# Reading a nanobody interface on a YcfA family protein

Target, a YcfA family protein or one domain of it: MDKLPVVSGREVVRRLEKVGFVFVRRKGSHMILRREVPPKMTLSVPDHKELKRRTLKSILRQVNLPVEEFERLK

Starting nanobody: EVQLVESGGGVVQPGRSLRLSCAASGFTFSKAAMHWVRQAPGKGLEWIGNIWPGQVKIYNPSLKSLVTISRDDSTNTLYLQMNSLRAEDTAIYYCAKYDPSGSRLYRGTGADYWGKGTLVTVSS

Predicted complex (target, then binder):
């Protein structure tokens, strides 16, 4: 599970939009997403050109999306 | 018209496995996100997980080790494989389709589609 890709925040948003997230607004340097289907949640993604490994890992854990499934959204 | 029909429920002994099916019609199945949800007697709805186009799956973390969701786009069928069943897994199991473009899921206004459910009873 430690083979995390190197991706931007915008690439994360693009991929998560394929699994029910919608962009809501920008708040500072973060893009705010919401998933309106179960399980509903709000998610903050930094708009960085390269996300830190811990940040990506935290996002994937929050959305319950294994790295393998995340890579299928490429 | 969207139709979803679950099947494969019944009485099973603890520790056994069971595969549920959901036959779908009335929409382009291969482009839709599909969900499994259950309701134990006297309890609220508990979502199990979903599967998106391209076989991307998201599971309830508390059930992740017990279930596998799959889909067969050639037969318009959604599956739920459940393993090592326990009495607490007794519930009515539903498949559901949520419409992202019109999807406000609450009483009276959102578009969502449910089957009638299939009962699974885990009992010695």
């Amino acid at each position: 599970m430690d083979k995390l890709p190197v991706v931007s925040g915008r690439e994360v948003v693009r991929r998560l939009e394929k699994v029910g997230f919608v962009f809501v607004r920008r708040k500072g340097s973060h893009m705010i997403l919401r998933r309106e289907v179960p399980p509903k949640m709000t998610l903050s993604v930094p708009d960085h050109k390269e996300l830190k490994r811990r940040t990506l890992k935290s996002i994937l854990r929050q959305v319950n999306l294994p790295v393998e499934e995340f890579e299928r959204l490429k | 018209e969207v139709q979803l029909v679950e099947s494969g429920g019944g009485v099973v002994q603890p520790g056994r496995s069971l595969r549920l099916s959901c036959a779908a019609s009335g929409f382009t199945f291969s482009k839709a996100a599909m969900h499994w949800v259950r309701q134990a007697p006297g309890k609220g709805l508990e979502w199990i997980g979903n599967i998106w186009p391209g076989q991307v799956k998201i599971y309830n973390p508390s059930l992740k080790s017990l279930v596998t969701i799959s889909r067969d786009d050639s037969t318009n069928t959604l599956y739920l494989q459940m393993n090592s069943l326990r009495a607490e897994d007794t519930a009515i199991y539903y498949c559901a389709k949520y419409d992202p473009s019109g999807s406000r899921l609450y009483r009276g206004t959102g578009a969502d589609y449910w089957g009638k459910g299939t009962l699974v009873t885990v009992s010695s």

The site spans a target helix carrying K18 and V19, a loop carrying V37, P38 and P39, and a patch formed by N64, L65, E69, R72 and L73. The binder's CDR2 rests W52, V56 and I58 against target V19, while CDR1, CDR3 and framework residues help cover the loop.

Numbering is sequential along each chain, and residues belong to the binder unless marked as the target's. All structures and binding outcomes here are computed predictions, not laboratory measurements. Each variant is built from, and compared with, the best design so far, and its mutations are kept only if it ranks better.

## 1. V to N at position 56

V56 in CDR2 lies against target V19, R72 and L73. The variant ranks far worse. It has no reliable modelled position on the target, plausibly because a polar amide is costly to bury against valine and leucine.

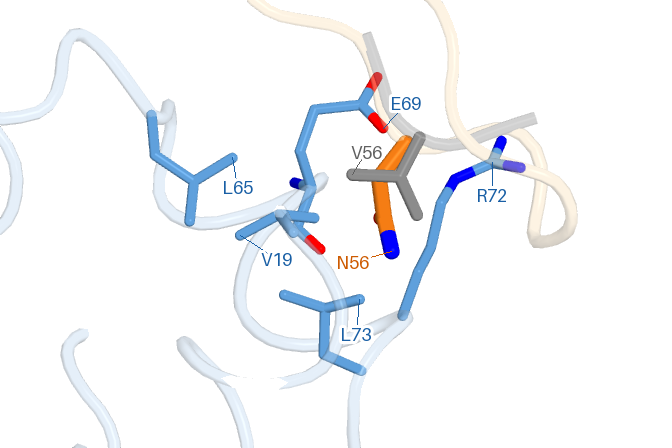
V to N at position 56, overlaid on the earlier pose, with the old side chain gray, the new one orange, and target V19, L65, E69, R72 and L73 blue. Throughout, dashed lines are the polar contacts of just the one model drawn; the text counts only contacts that most of the models share.

## 2. I to T at position 58

I58, also in CDR2, contacts target V19, N64 and L65. Threonine is expected to make a much weaker binder. No convincing complex emerges, which suggests that this smaller, more polar side chain covers the hydrophobic patch poorly.

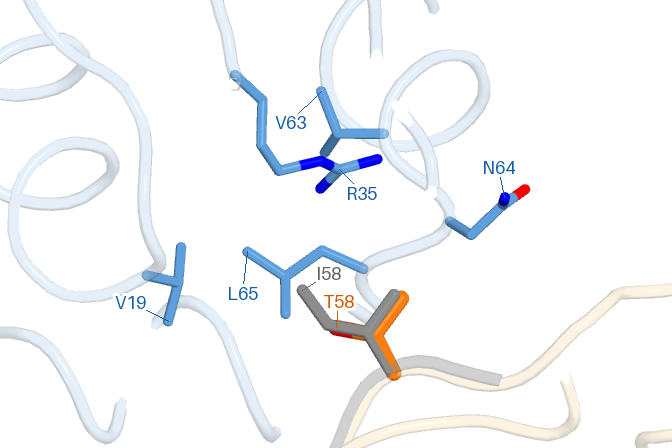
I to T at position 58, overlaid on the earlier pose beside target V19, N64 and L65.

## 3. Q to G at position 55

Q55 in CDR2 only grazes target E69 and R72. The variant ranks better and becomes the best design so far.

The backbones of G54 and G55 now hydrogen-bond to target R72. That arginine loses its packing with V56 and lies near the similarly charged K57. Glycine's flexibility probably lets the loop present its backbone well enough to offset those costs.

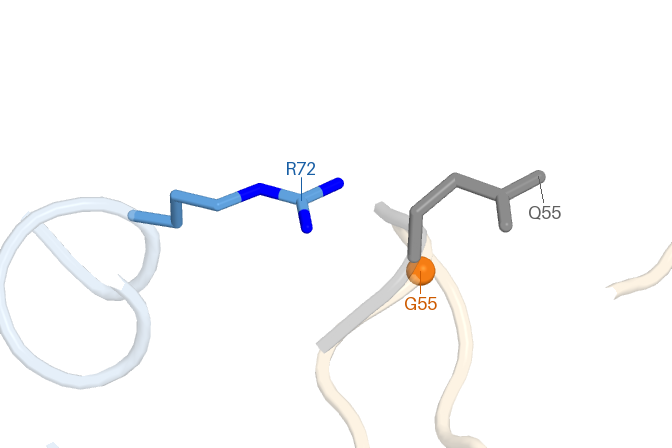
Q to G at position 55, with target R72.

## 4. R to Y at position 104

R104 in CDR3 leans on target V22. With tyrosine, the design is predicted to bind far more weakly. It cannot be placed with confidence, so the cause is uncertain, though a rigid ring may not fit where a flexible chain does.

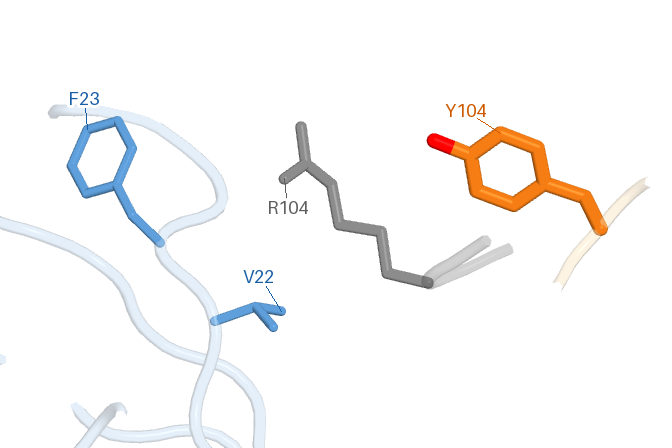
R to Y at position 104, overlaid on the earlier pose beside target V22 and F23.

## 5. P to I at position 100

P100 in CDR3 has no consistent contact with the target. Isoleucine ranks better and is carried forward. It only brushes target V37, but Y98 gains a hydrogen bond to the backbone of target P38. Removing proline's constraint may help the loop settle.

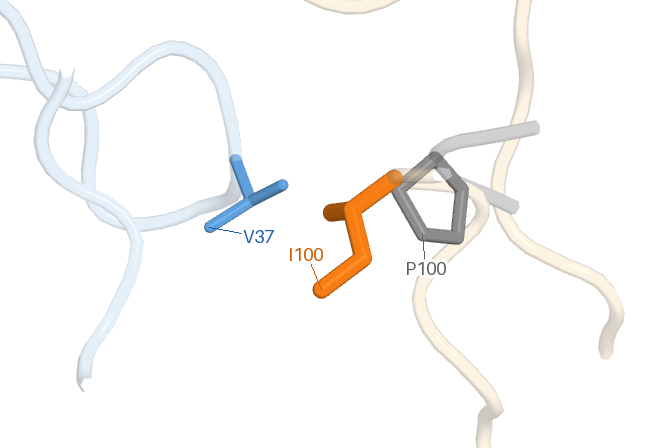
P to I at position 100, with target V37.

## 6. Y to F at position 98, L to R at position 105, R to P at position 107

In CDR3, Y98 covers target V37 and P38 and hydrogen-bonds to the latter's backbone. L105 contacts target V22 and E36, while R107 has no regular partner. The combination ranks better, and all three mutations are kept.

F98 retains the packing without the hydrogen bond, R105 rests on target K18, and P107 makes no lasting contact. Elsewhere, Y106 gains a hydrogen bond to the backbone of target K18, H35 meets target V37, and V56 meets target E69. CDR3 may be better seated, but no single mutation can take the credit.

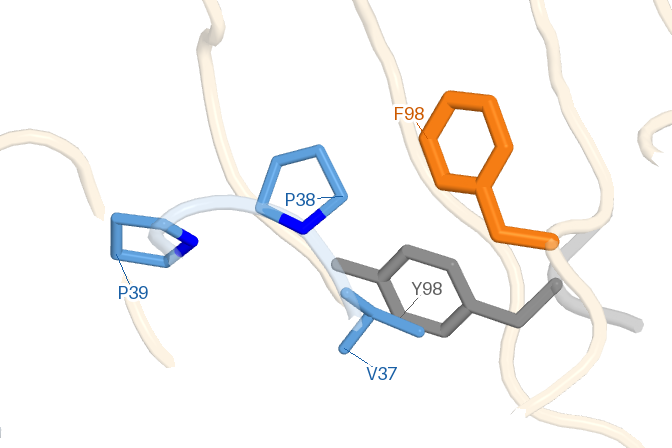
Y to F at position 98, with target V37, P38 and P39.

## 7. W to Y at position 52

W52 in CDR2 spans target V19, G20 and V37. The variant ranks far worse.

Tyrosine contacts target V19 and hydrogen-bonds to its backbone, but leaves target G20 and V37. H35 and V56 lose some packing, and R105 trades target K18 for a salt bridge with target E17. The new polar contacts apparently cannot replace tryptophan's broad surface.

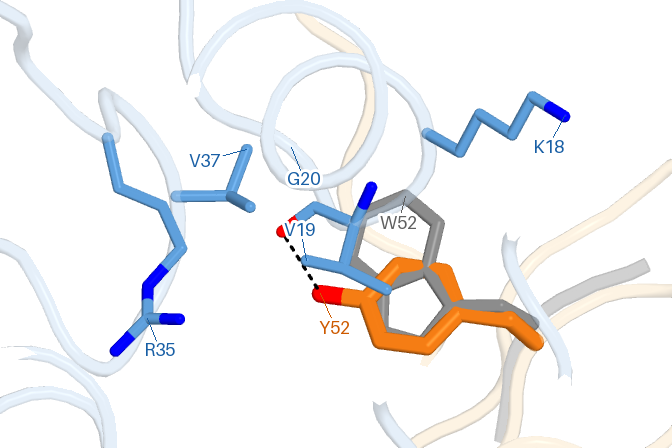
W to Y at position 52, with target V19, G20 and V37.

## 8. W to F at position 52

Phenylalanine replaces the same tryptophan over target V19, G20 and V37. Predicted binding is much weaker. F52 keeps target V19 and G20 but misses V37, and I58 separates from target N64 and L65. Since both smaller rings fare badly, size probably matters more than the presence of a hydroxyl.

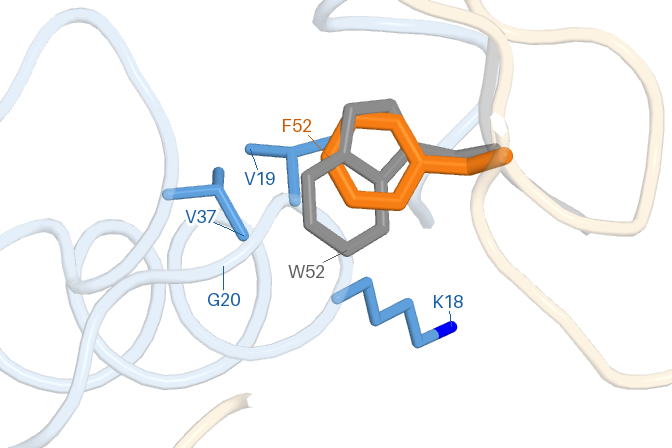
W to F at position 52, with target V19, G20 and V37.

## 9. R to S at position 105

R105 in CDR3 lies along target K18. Serine ranks far worse. It makes only glancing contact with target E17 and is probably too short to supply the packing that arginine's long chain offers.

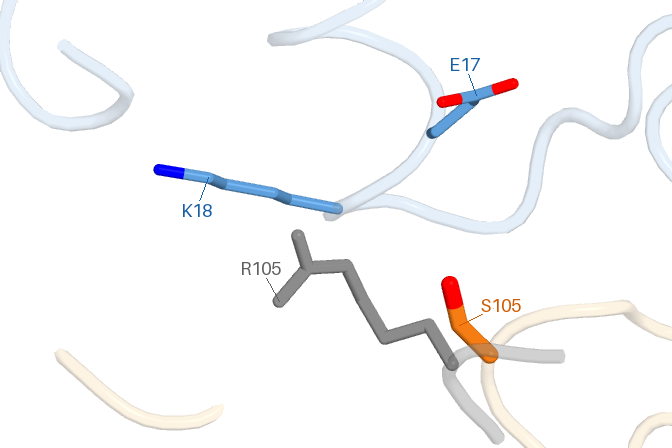
R to S at position 105, with target E17 and K18.

## 10. G to D at position 54

G54 in CDR2 hydrogen-bonds through its backbone to target R72. The variant is expected to be a far weaker binder, and its placement is unreliable. Although aspartate could attract arginine, it may strain the turn or bring negative charge too near target E69.

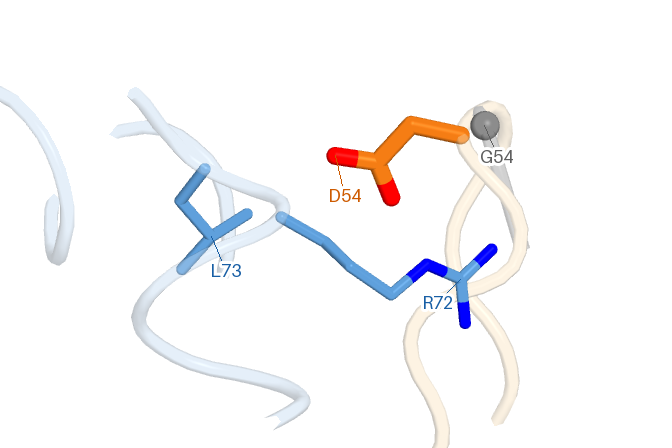
G to D at position 54, overlaid on the earlier pose beside target R72 and L73.

## 11. G to I at position 54, F to Y at position 98, I to L at position 100

G54 bonds to target R72, F98 covers target V37 and P38, and I100 now packs against target V37. Together, the mutations rank worse.

I54 keeps the backbone bond and reaches target L73, Y98 preserves the ring's packing, and L100 adds target E36. N50 also hydrogen-bonds to the backbone of target P38. These contacts do not explain the decline.

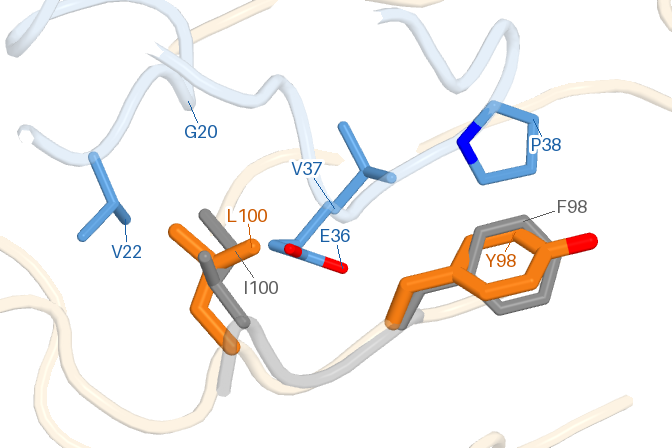
I to L at position 100 and F to Y at position 98, with target E36, V37 and P38.

## 12. S to F at position 101, R to E at position 105, Y to D at position 106

In CDR3, S101 skims target V22 and E36. R105 and Y106 rest on target K18, with Y106 also bonded to its backbone. This variant ranks far worse and yields no dependable pose. Lost packing on target K18 or crowding by F101 could be responsible, but the effects cannot be separated.

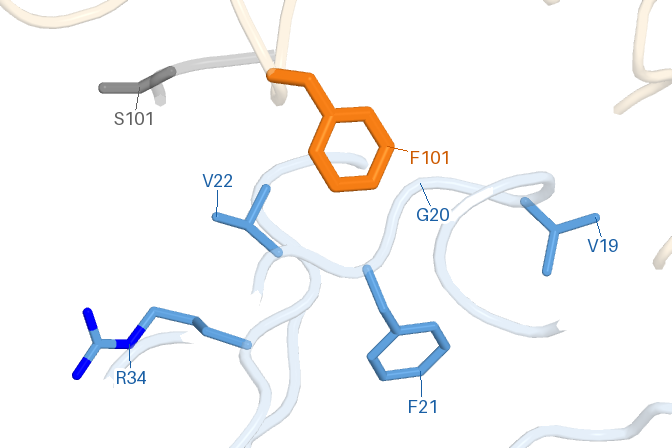
S to F at position 101, overlaid on the earlier pose beside target G20, F21 and V22.

## 13. W to F at position 52, F to Y at position 98, I to L at position 100

W52, F98 and I100 all converge on target V37. The variant is predicted to bind much more weakly.

F52 loses target G20, Y98 holds its packing, and L100 has no steady partner. R105 and Y106 also give up contacts with target K18. Phenylalanine at position 52 is a likely contributor, since it is damaging alone in variant 8.

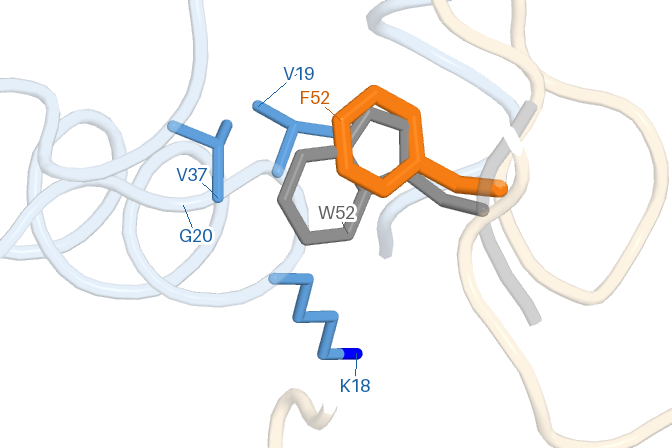
W to F at position 52, with target K18, V19, G20 and V37.

## 14. V to A at position 56, F to T at position 98, G to N at position 102

V56 contacts target V19, E69 and L73, F98 covers target V37 and P38, and G102 in CDR3 grazes target V22. The combination ranks far worse, with no trustworthy bound arrangement. Shrinking two hydrophobic side chains is a plausible cause, although N102 may contribute.

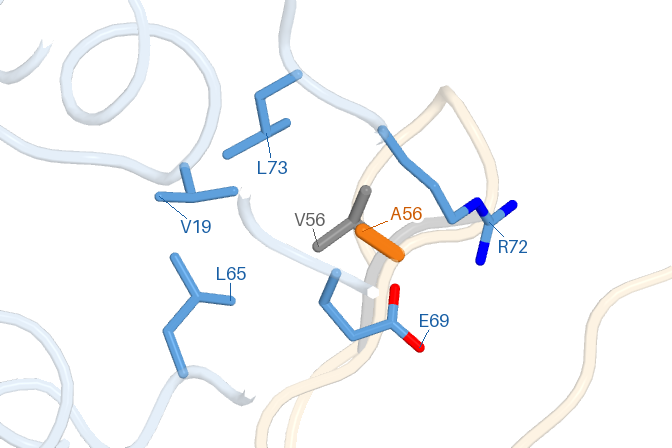
V to A at position 56, overlaid on the earlier pose beside target V19, E69 and L73.

## 15. R to G at position 105

This mutation removes the CDR3 side chain lying against target K18. A much weaker binder is expected. G105 makes no consistent contact, Y106 loses both its packing and its hydrogen bond with target K18, and V56 leaves target E69. As with serine, the result suggests that a long side chain helps hold this stretch in place.

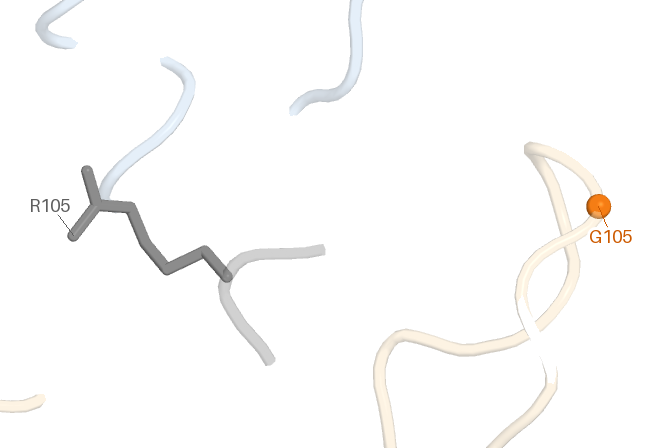
R to G at position 105, with the earlier binder overlaid on the new pose and no target residue near enough to draw.

## 16. V to Y at position 56

V56 sits among target V19, E69 and L73. Tyrosine ranks far worse and leaves the binding pose uncertain. Its ring is probably too bulky. Taken with the asparagine and alanine variants, this points to a space suited to a hydrophobic group of about valine's size.

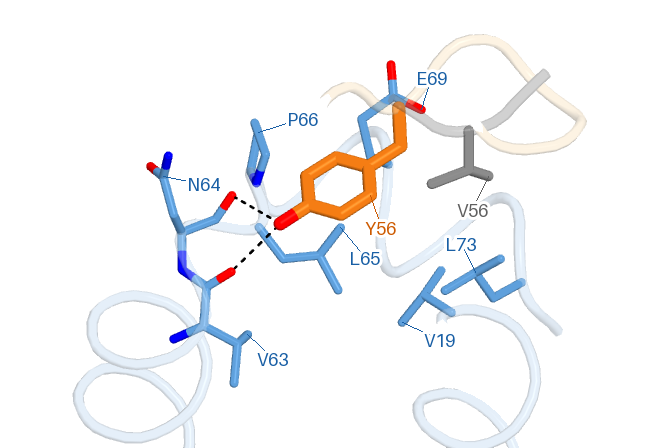
V to Y at position 56, with target V19, L65, E69 and L73.

## 17. I to G at position 100

I100 in CDR3 rests against target V37. With glycine, predicted binding is far weaker. G100 only brushes target E36 and V37, and both R105 and Y106 release target K18. Isoleucine may therefore support the loop's shape as well as supply packing, in a way that neither glycine nor proline matches.

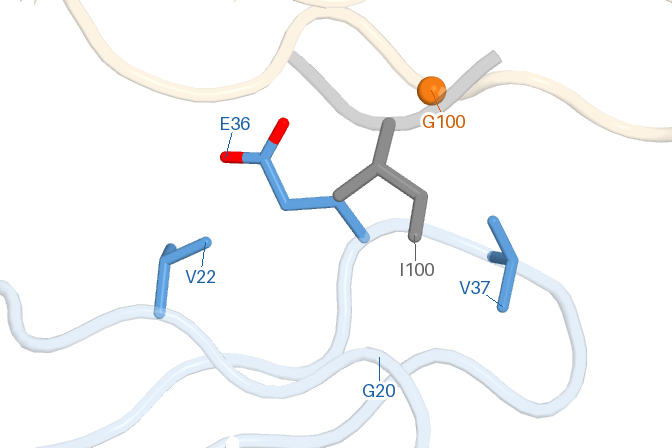
I to G at position 100, with target E36 and V37.

## The final design and what the target wants

Variant 6 is the best overall. It ranks far better than the start and has a confidently predicted interface. It carries Q to G at position 55, Y to F at position 98, P to I at position 100, L to R at position 105 and R to P at position 107.

Final sequence: EVQLVESGGGVVQPGRSLRLSCAASGFTFSKAAMHWVRQAPGKGLEWIGNIWPGGVKIYNPSLKSLVTISRDDSTNTLYLQMNSLRAEDTAIYYCAKFDISGSRRYPGTGADYWGKGTLVTVSS

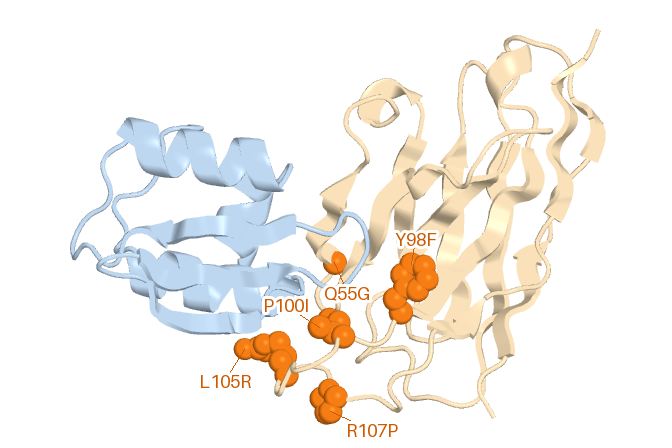
The final complex, with the target pale blue, the binder pale orange and side chains that differ from the start as orange spheres.

The predictions favor a closely fitted hydrophobic cluster around target V19: a broad tryptophan at position 52, a compact valine at 56 and isoleucine at 58. Beside it, glycines at 54 and 55 offer their backbones to target R72. Nonpolar F98 and I100, together with H35 and W47, cover the target loop from V37 to P39, while the long R105 and aromatic Y106 engage target K18.

They disfavor smaller rings at position 52, aspartate at 54, polar replacements at 56 or 58, tyrosine at 56 or 104, glycine at 100 and very short residues at 105. Across these models, an added hydrogen bond or salt bridge does not appear to make up for lost hydrophobic fit.